The target was a DUF2922 domain-containing protein from Kurthia.

Target sequence: MSKVLKMTFNLLPKGTFVVAVDGVKADVTETEVRTVMESIKASGVFKPKAGEIDSIASAEIVEQTTTPVIA

Starting nanobody, numbered sequentially along the chain: EVKLVESGGGLVQPGGSLRLSCAASGRISSGTFIGWYRQTPGKQRDLVAGISPSGITIYGDSVKGRFTISRDNTKNTVYLQMNSLKPEDTAVYYCAARQIDDSTGKPRDYWGQGTQVTVSS

Modelled complex:
């Protein structure tokens, strides 16, 4: 099972910046994701060319699952 | 409370490798983010790499491709493998944990004491 976490931040003066992480586990929680995103924002680890990270916009998990009907 | 103990720092030649270890003990929740930060004199601590309990990993641009963060679930230990080291990687490296307090929603940070990494010919 494969999940991609897409974390979106708002930039100043405008725009968005996306950080994507492959292979996240099924037990990821909102609290865990919010903690990661707040740590990214607080640290300034990413310096997008279009601006500076201002706030958390959204986070999405893209999950692809396969359910076998005949094992 | 979370306690963090770093090890593995030292002196290495440019192009060399080191592996830092961060042994965590105490309450580790699903909302915990453990990161390696580094600080040179006169500068703020910069996040180098971080990892969450479920394996969400983040790398700073200056170390991406050279450093790998990982964790050993059985030992509650986070590792930073540092390859292709450069003089500009010279810093004190700190392990830190950030948790969100469930009852207040506010972050709580815990820091190790730091380990020196020196890259010099």
């Amino acid at each position: 099972m494969s999940k991609v976490l897409k974390m979106t931040f708002n930039l100043l003066p405008k725009g968005t910046f996306v950080v994507a992480v492959d292979g996240v586990k099924a037990d990821v929680t909102e609290t865990e994701v919010r903690t990661v995103m707040e740590s990214i924002k607080a640290s300034g680890v990413f310096k997008p060319k279009a601006g500076e990270i201002d706030s958390i916009a959204s986070a999405e998990i893209v999950e692809q699952t396969t359910t076998p009907v005949i094992a | 409370e979370v306690k963090l103990v770093e090890s593995g720092g030292g002196l290495v030649q440019p192009g060399g490798s080191l592996r830092l270890s961060c042994a965590a003990s105490g309450r580790i929740s699903s909302g915990t983010f453990i990161g390696w930060y580094r600080q040179t004199p006169g500068k703020q601590r910069d996040l180098v790499a971080g990892i969450s309990p479920s394996g969400i990993t983040i790398y700073g641009d200056s170390v991406k491709g050279r450093f790998t963060i990982s964790r050993d679930n059985t030992k509650n230990t986070v590792y930073l493998q540092m390859n292709s080291l450069k003089p500009e990687d010279t810093a004190v490296y700190y392990c830190a944990a950030r948790q969100i307090d469930d009852s207040t929603g506010k972050p709580r940070d815990y820091w190790g004491q730091g380990t020196q990494v020196t890259v010099s010919s």

All structures and changes in binding described here came from a model's predictions, and none was measured.

The first trial made the swap I58F in the binder's CDR2, and predicted affinity was lower. I58 had rested against a hydrophobic patch formed by the target's V36, I40 and F46. With phenylalanine there, the model could not place the binder reliably. The ring is also hydrophobic, but it was probably too bulky or the wrong shape for the space that isoleucine filled. The starting design remained the current lead.

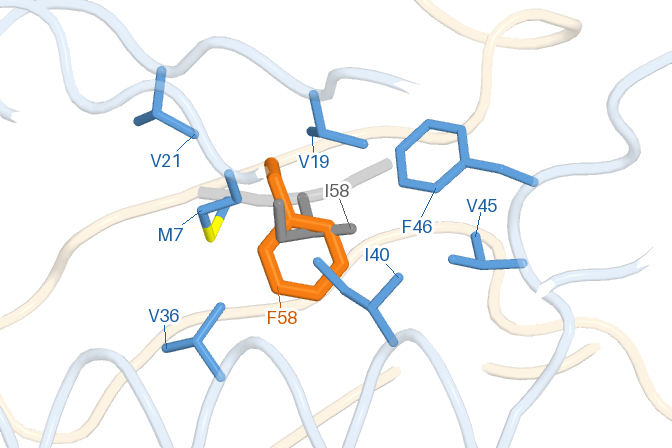
I58F is shown with the old side chain gray, the new one orange, and target residues including V36, I40 and F46 blue. These views use one predicted model apiece and draw its polar contacts as dashes; only those that persist from model to model count as bonds in the text.

Trial 2 combined S30T/T57V/Y59L across CDR1 and CDR2 and left predicted affinity about the same. All three positions lay at the fringe of the interface. Residue 30 grazed the target's E32, residue 57 its V21 and residue 59 its F46, both before and after, while faint contacts with target T29 and V45 disappeared. The swaps were not kept.

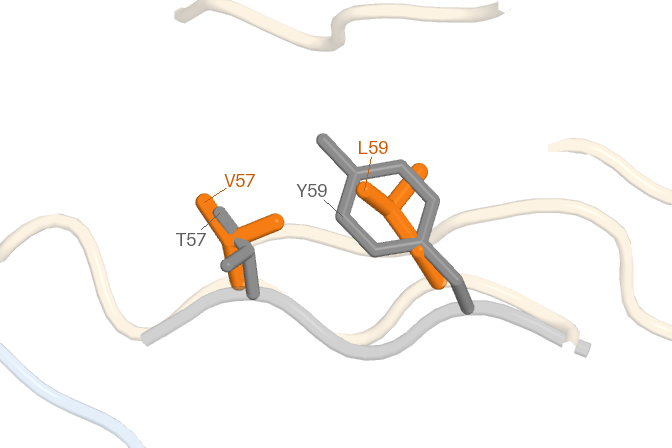
Y59L and T57V are shown, with no target residue near enough to draw.

With S54R in CDR2, the design was about as likely to bind, by the model, as the current lead. S54 had hydrogen-bonded to target E32 through both side chain and backbone. Arginine kept the backbone bond, formed salt bridges with the target's D27 and E32, bonded to the D27 backbone and lay against K25 and V28. The cost of ordering and desolvating a long, charged side chain may have offset these additions. Serine stayed.

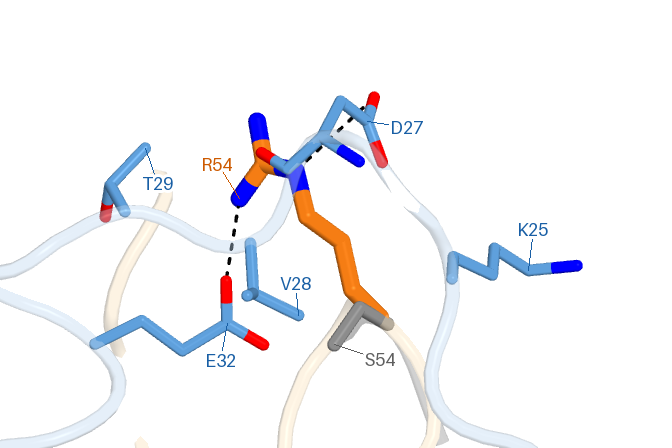
S54R is shown with target residues K25, D27, V28 and E32.

Trial 4, T57N in CDR2, made no appreciable difference to predicted binding. Asparagine, like threonine, only brushed the target's V21. Elsewhere, binder S54 gained contact with target V28, while binder G31 lost its backbone hydrogen bond to target T35. The swap was dropped.

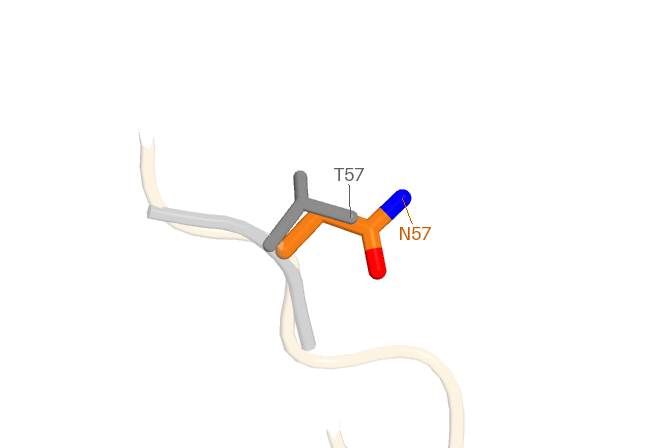
T57N is shown, with no target residue within drawing range.

F33W in CDR1 gave a poorer predicted binder. F33 had lain against V36 and S39 on the target's helix, and the tryptophan variant had no dependable modelled position on the target. The swap preserved aromatic character, so the larger ring system was the likely difficulty. Phenylalanine was retained.

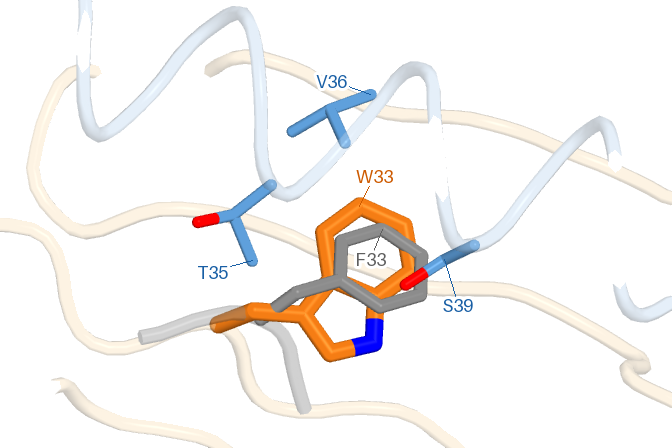
F33W is shown beside target residues T35, V36 and S39.

In trial 6, the CDR2 swap S52H was expected to hurt binding greatly. The small S52 had sat against target E32 and hydrogen-bonded to it. Histidine can also donate a hydrogen bond, but it needs much more room, and crowding may explain why the model found no convincing arrangement of the complex. The current lead was unchanged.

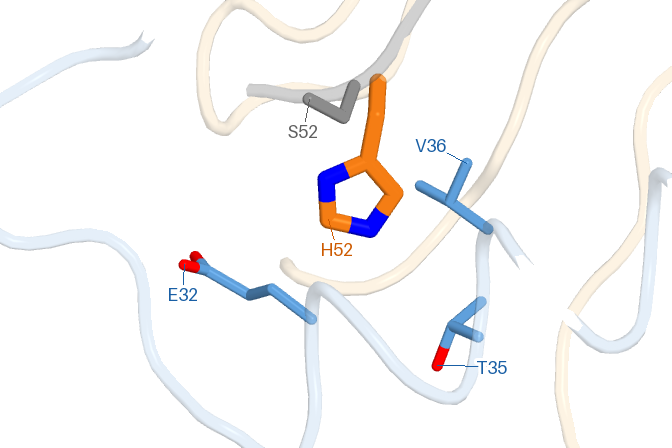
S52H is shown with target residues E32, T35 and V36.

Trial 7 introduced G31S in CDR1, and predicted affinity was higher. Glycine had offered a backbone hydrogen bond to target T35, whereas serine fitted against the target's T31 and E32 at the start of the helix. A small polar side chain plausibly filled space that glycine left empty, and it may also have made the loop less flexible. This design became the current lead.

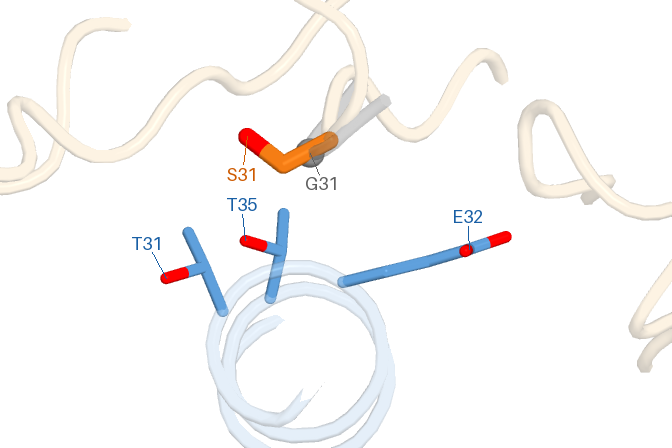
G31S is shown with target residues T31, E32 and T35.

S31L/I58V/I100T, with a swap in each CDR, produced a far poorer predicted binder. In the current lead, S31 met target T31 and E32, I58 covered target V36, I40 and F46, and I100 lightly touched target T31 and T35. The variant could not be placed with confidence. Leucine may have crowded a polar site, or valine may have underfilled the hydrophobic patch, but the trial did not separate the effects. All three swaps were discarded.

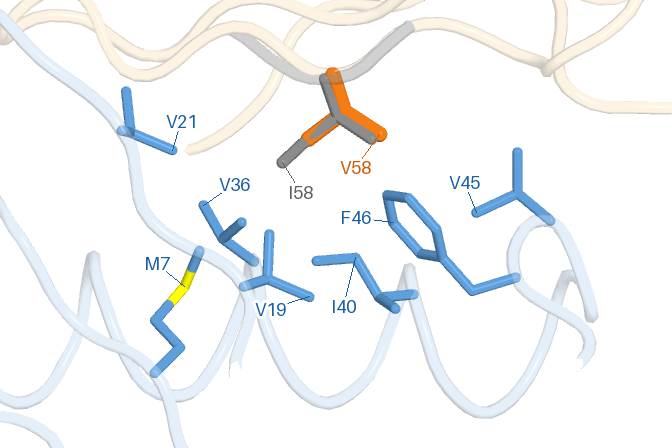
I58V is shown among target residues including V36, I40 and F46.

For S31K/F33M/I100P, in CDR1 and CDR3, predicted affinity was far lower. The swaps replaced the small serine beside target T31 and E32, removed the ring lying on target V36 and S39, and put a backbone-restricting proline near target T35. Any of these could have disturbed the fit along the helix, and there was no reliable structure to tell them apart. None was carried forward.

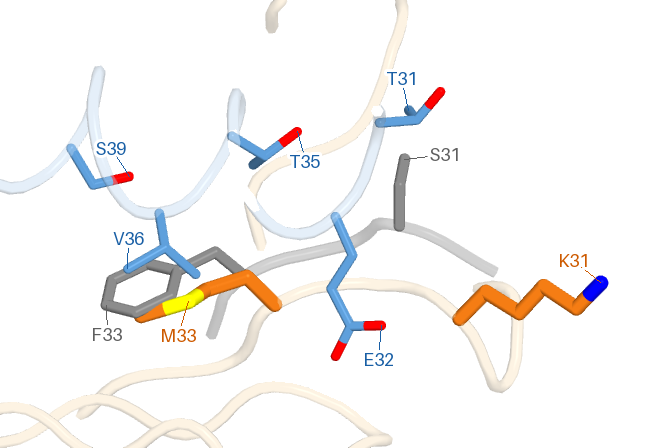
F33M and S31K are shown with target residues T31, E32, T35, V36 and S39.

Trial 10 reversed a charge in CDR3 with R98D, which was expected neither to help nor to hurt. Arginine had leaned on the target's T35 and S39. The shorter aspartate instead hydrogen-bonded to S39, and binder I56 gained contact with target E32. The exchange appeared roughly even, and the current lead kept R98.

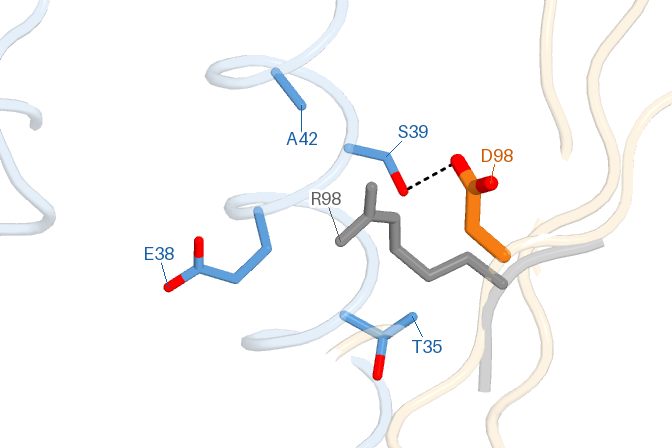
R98D is shown with target residues T35, E38, S39 and A42.

T57I/R98D/P107K, spanning CDR2 and CDR3, made a better predicted binder. I57 still only skimmed target V21, and D98 again hydrogen-bonded to target S39. P107 had made no steady contact, but lysine reached the target's E38. Binder I56 also gained contact with target E32, and binder I100 with target R34. A positive side chain beside a glutamate offered a plausible explanation, especially as R98D alone had been neutral, but no swap could be credited individually. All three joined G31S in the current lead.

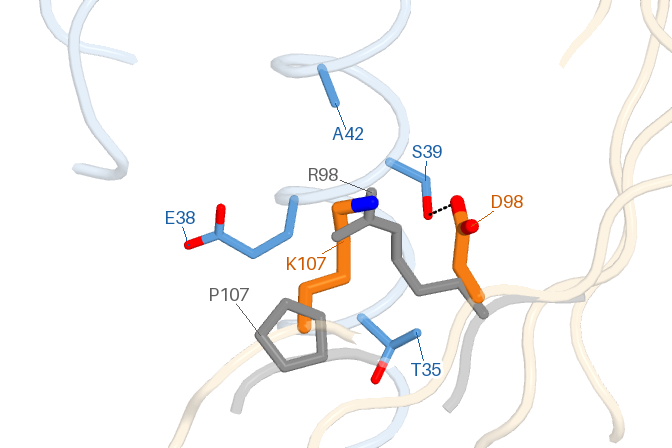
R98D and P107K are shown with target residues T35, E38, S39 and A42.

Predicted affinity held about level with P53R in CDR2. Proline had rested against target E32, and arginine made a backbone hydrogen bond to the same residue. No salt bridge appeared, so placing a positive charge near this glutamate was not enough to pair the two. Proline stayed.

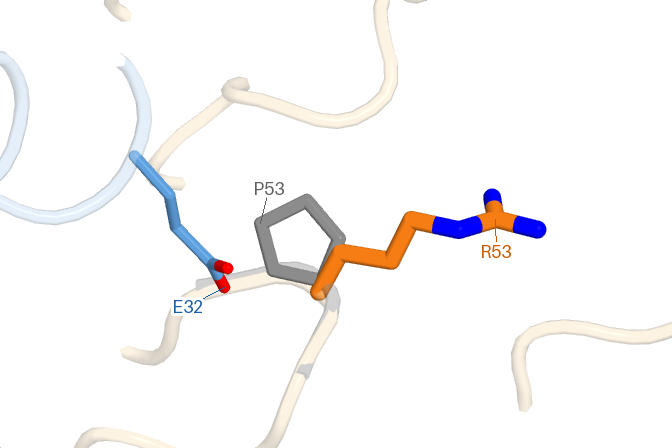
P53R is shown next to target residue E32.

In trial 13, D109K in CDR3 made the design more likely to bind, by the model. Neither aspartate nor lysine had a steady contact with the target. Elsewhere in the loop, however, K107 formed a salt bridge with target E38, and D102 settled against target T31. The effect therefore seemed indirect: the charge reversal may have repositioned CDR3 or made it more compatible with the acidic residues of the helix. D109K was added to the current lead.

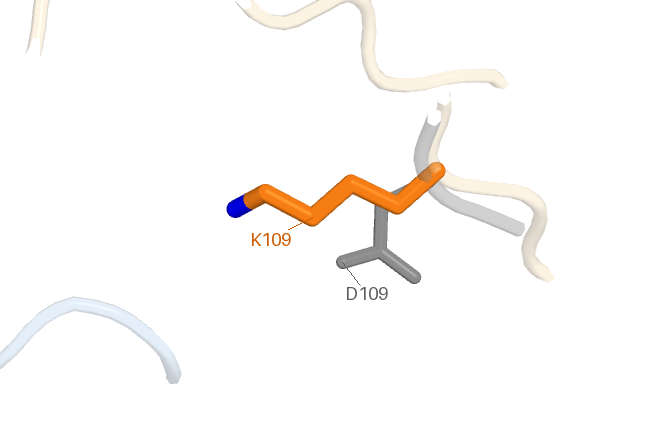
D109K is shown, with no target residue close enough to include.

The CDR3 swap K107H lowered predicted affinity. Histidine still touched target E38 but did not form the salt bridge, and binder D102 lost both its hydrogen bond and its packing with target T31. Histidine is shorter than lysine and mostly uncharged at neutral pH, which suggested that this position benefited from reach and positive charge. Lysine was kept.

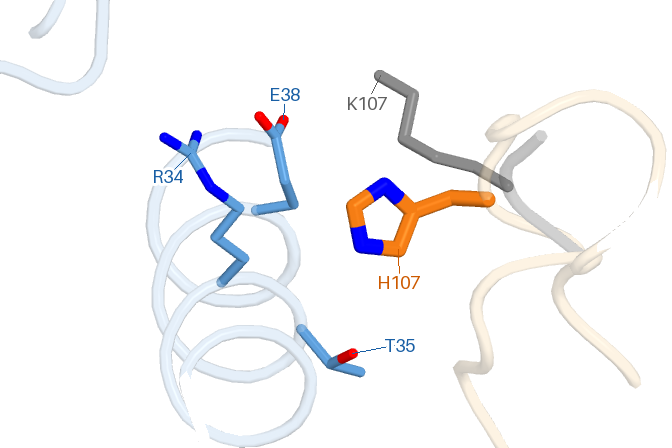
K107H is shown with target residues R34, T35 and E38.

Trial 15 changed all three CDRs with S31K/I56V/I100L, and the design was far less likely to bind, by the model. S31 had adjoined target T31 and E32, I56 had nestled among target L5, V21, E32 and V36, and I100 had lain along target R34, T35 and E38. No trustworthy complex emerged for the variant. Valine shortens isoleucine and leucine moves its branch, so either could have spoiled a close fit. This was also the third large loss involving a long residue at binder position 31, though always alongside other swaps. The current lead stood.

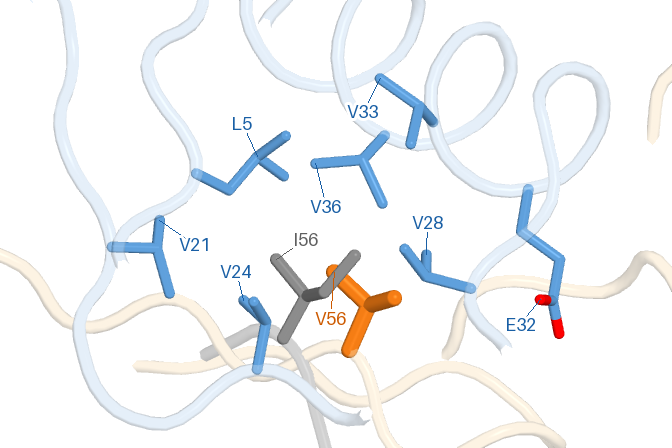
I56V is shown among target residues including L5, V21, E32 and V36.

D102E in CDR3 gave a comparable predicted binder. Glutamate preserved both the hydrogen bond and the packing that aspartate had made with target T31. The site apparently accepted a carboxylate on either length of side chain, and the swap was not adopted.

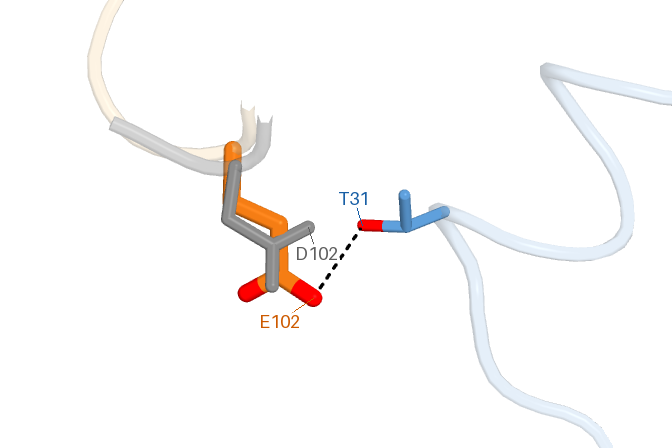
D102E is shown beside target residue T31.

Y59E in CDR2 left predicted affinity essentially unchanged. Tyrosine and glutamate each made only glancing contact with the target's V45 and F46. Together with the earlier leucine variant, this suggested that position 59 contributed little to the interface. Tyrosine remained.

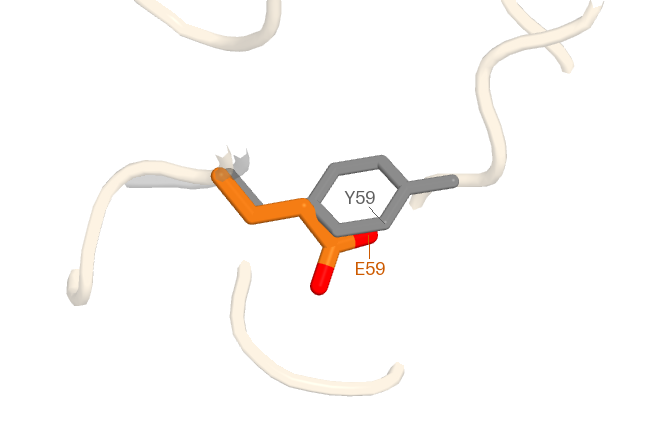
Y59E is shown, with no target residue near enough to appear.

In trial 18, I58M in CDR2 sent predicted affinity far lower. Methionine retained contact with target I40 but lost V36 and F46. Binder Y37, in the framework, also lost contact with target S43, as did binder I56 with target E32. Since phenylalanine had also hurt the prediction here, hydrophobicity alone seemed insufficient, and the patch probably favored isoleucine's compact, branched shape. The swap was rejected.

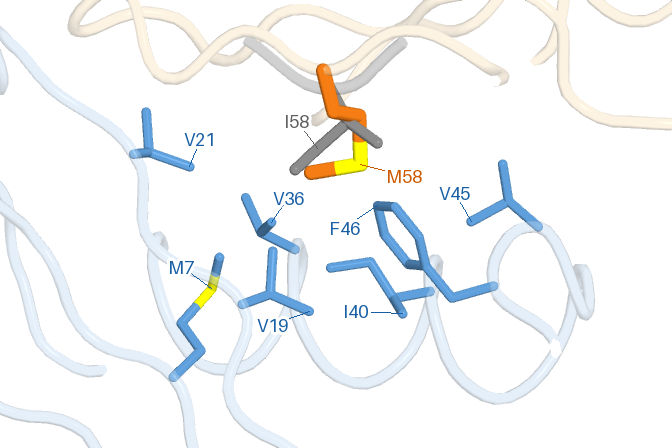
I58M is shown with target residues including V36, I40 and F46.

D98R restored the original CDR3 residue and was expected to hurt binding. Arginine touched target S39 without aspartate's hydrogen bond. Binder I100 gained contact with target T31, but binder Y37 lost contact with target S43. The two residues had performed alike in trial 10, so the preference apparently depended on the surrounding sequence. With K107 and K109 now in the loop, another positive charge may have been less welcome. D98 was retained.

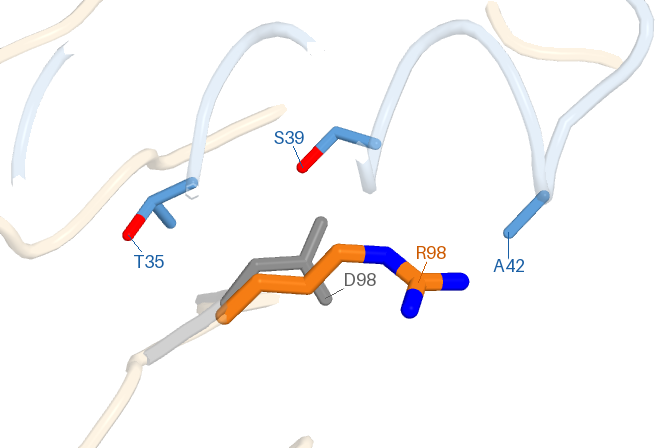
D98R is shown with target residues T35, S39 and A42.

The best design was the one from trial 13, carrying G31S/T57I/R98D/P107K/D109K. It was a far better predicted binder than the starting nanobody, and its interface was modelled with confidence.

Final sequence: EVKLVESGGGLVQPGGSLRLSCAASGRISSSTFIGWYRQTPGKQRDLVAGISPSGIIIYGDSVKGRFTISRDNTKNTVYLQMNSLKPEDTAVYYCAADQIDDSTGKKRKYWGQGTQVTVSS

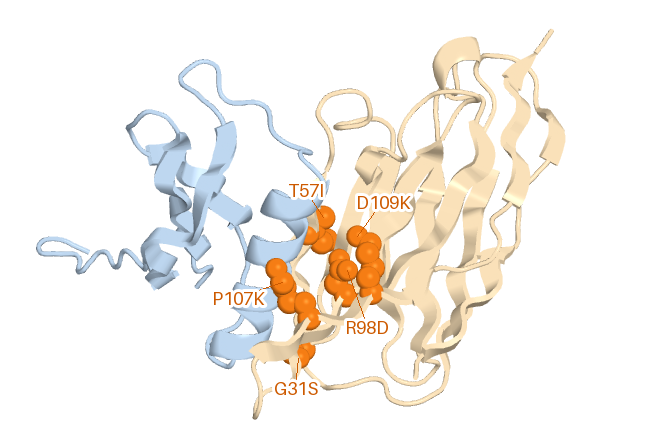
The final complex is shown with the target pale blue, the binder pale orange and the side chains that differ from the start as orange spheres.

The predictions favored a binder with a closely fitted hydrophobic center. Binder I58 covered target V36, I40 and F46, I56 reached target L5, V21 and V36, and F33 lay on target V36 and S39. Single swaps supported isoleucine at 58 and phenylalanine over tryptophan at 33, while the evidence for I56 and I100 came only from contacts and combined swaps. Framework residues Y37 and L47 extended the interface around target S43 but were never varied.

Around that center, the predictions favored small polar residues near target E32, with serine at binder positions 31 and 52 and more freedom at 53 and 54. In CDR3, they favored aspartate at 98 to bond with target S39 once the lysines were present, and accepted either acidic residue at 102 beside target T31. They also favored lysine at 107 to pair with target E38, and lysine at 109, which appeared to help indirectly.

The changes to avoid, by the model, were added bulk at binder positions 33 and 52, a differently shaped hydrophobic residue at 58, loss of the salt bridge at 107 and possibly a long side chain at 31. The fringe positions 30, 57 and 59 tolerated the swaps tried, with no sign that they raised predicted affinity by themselves.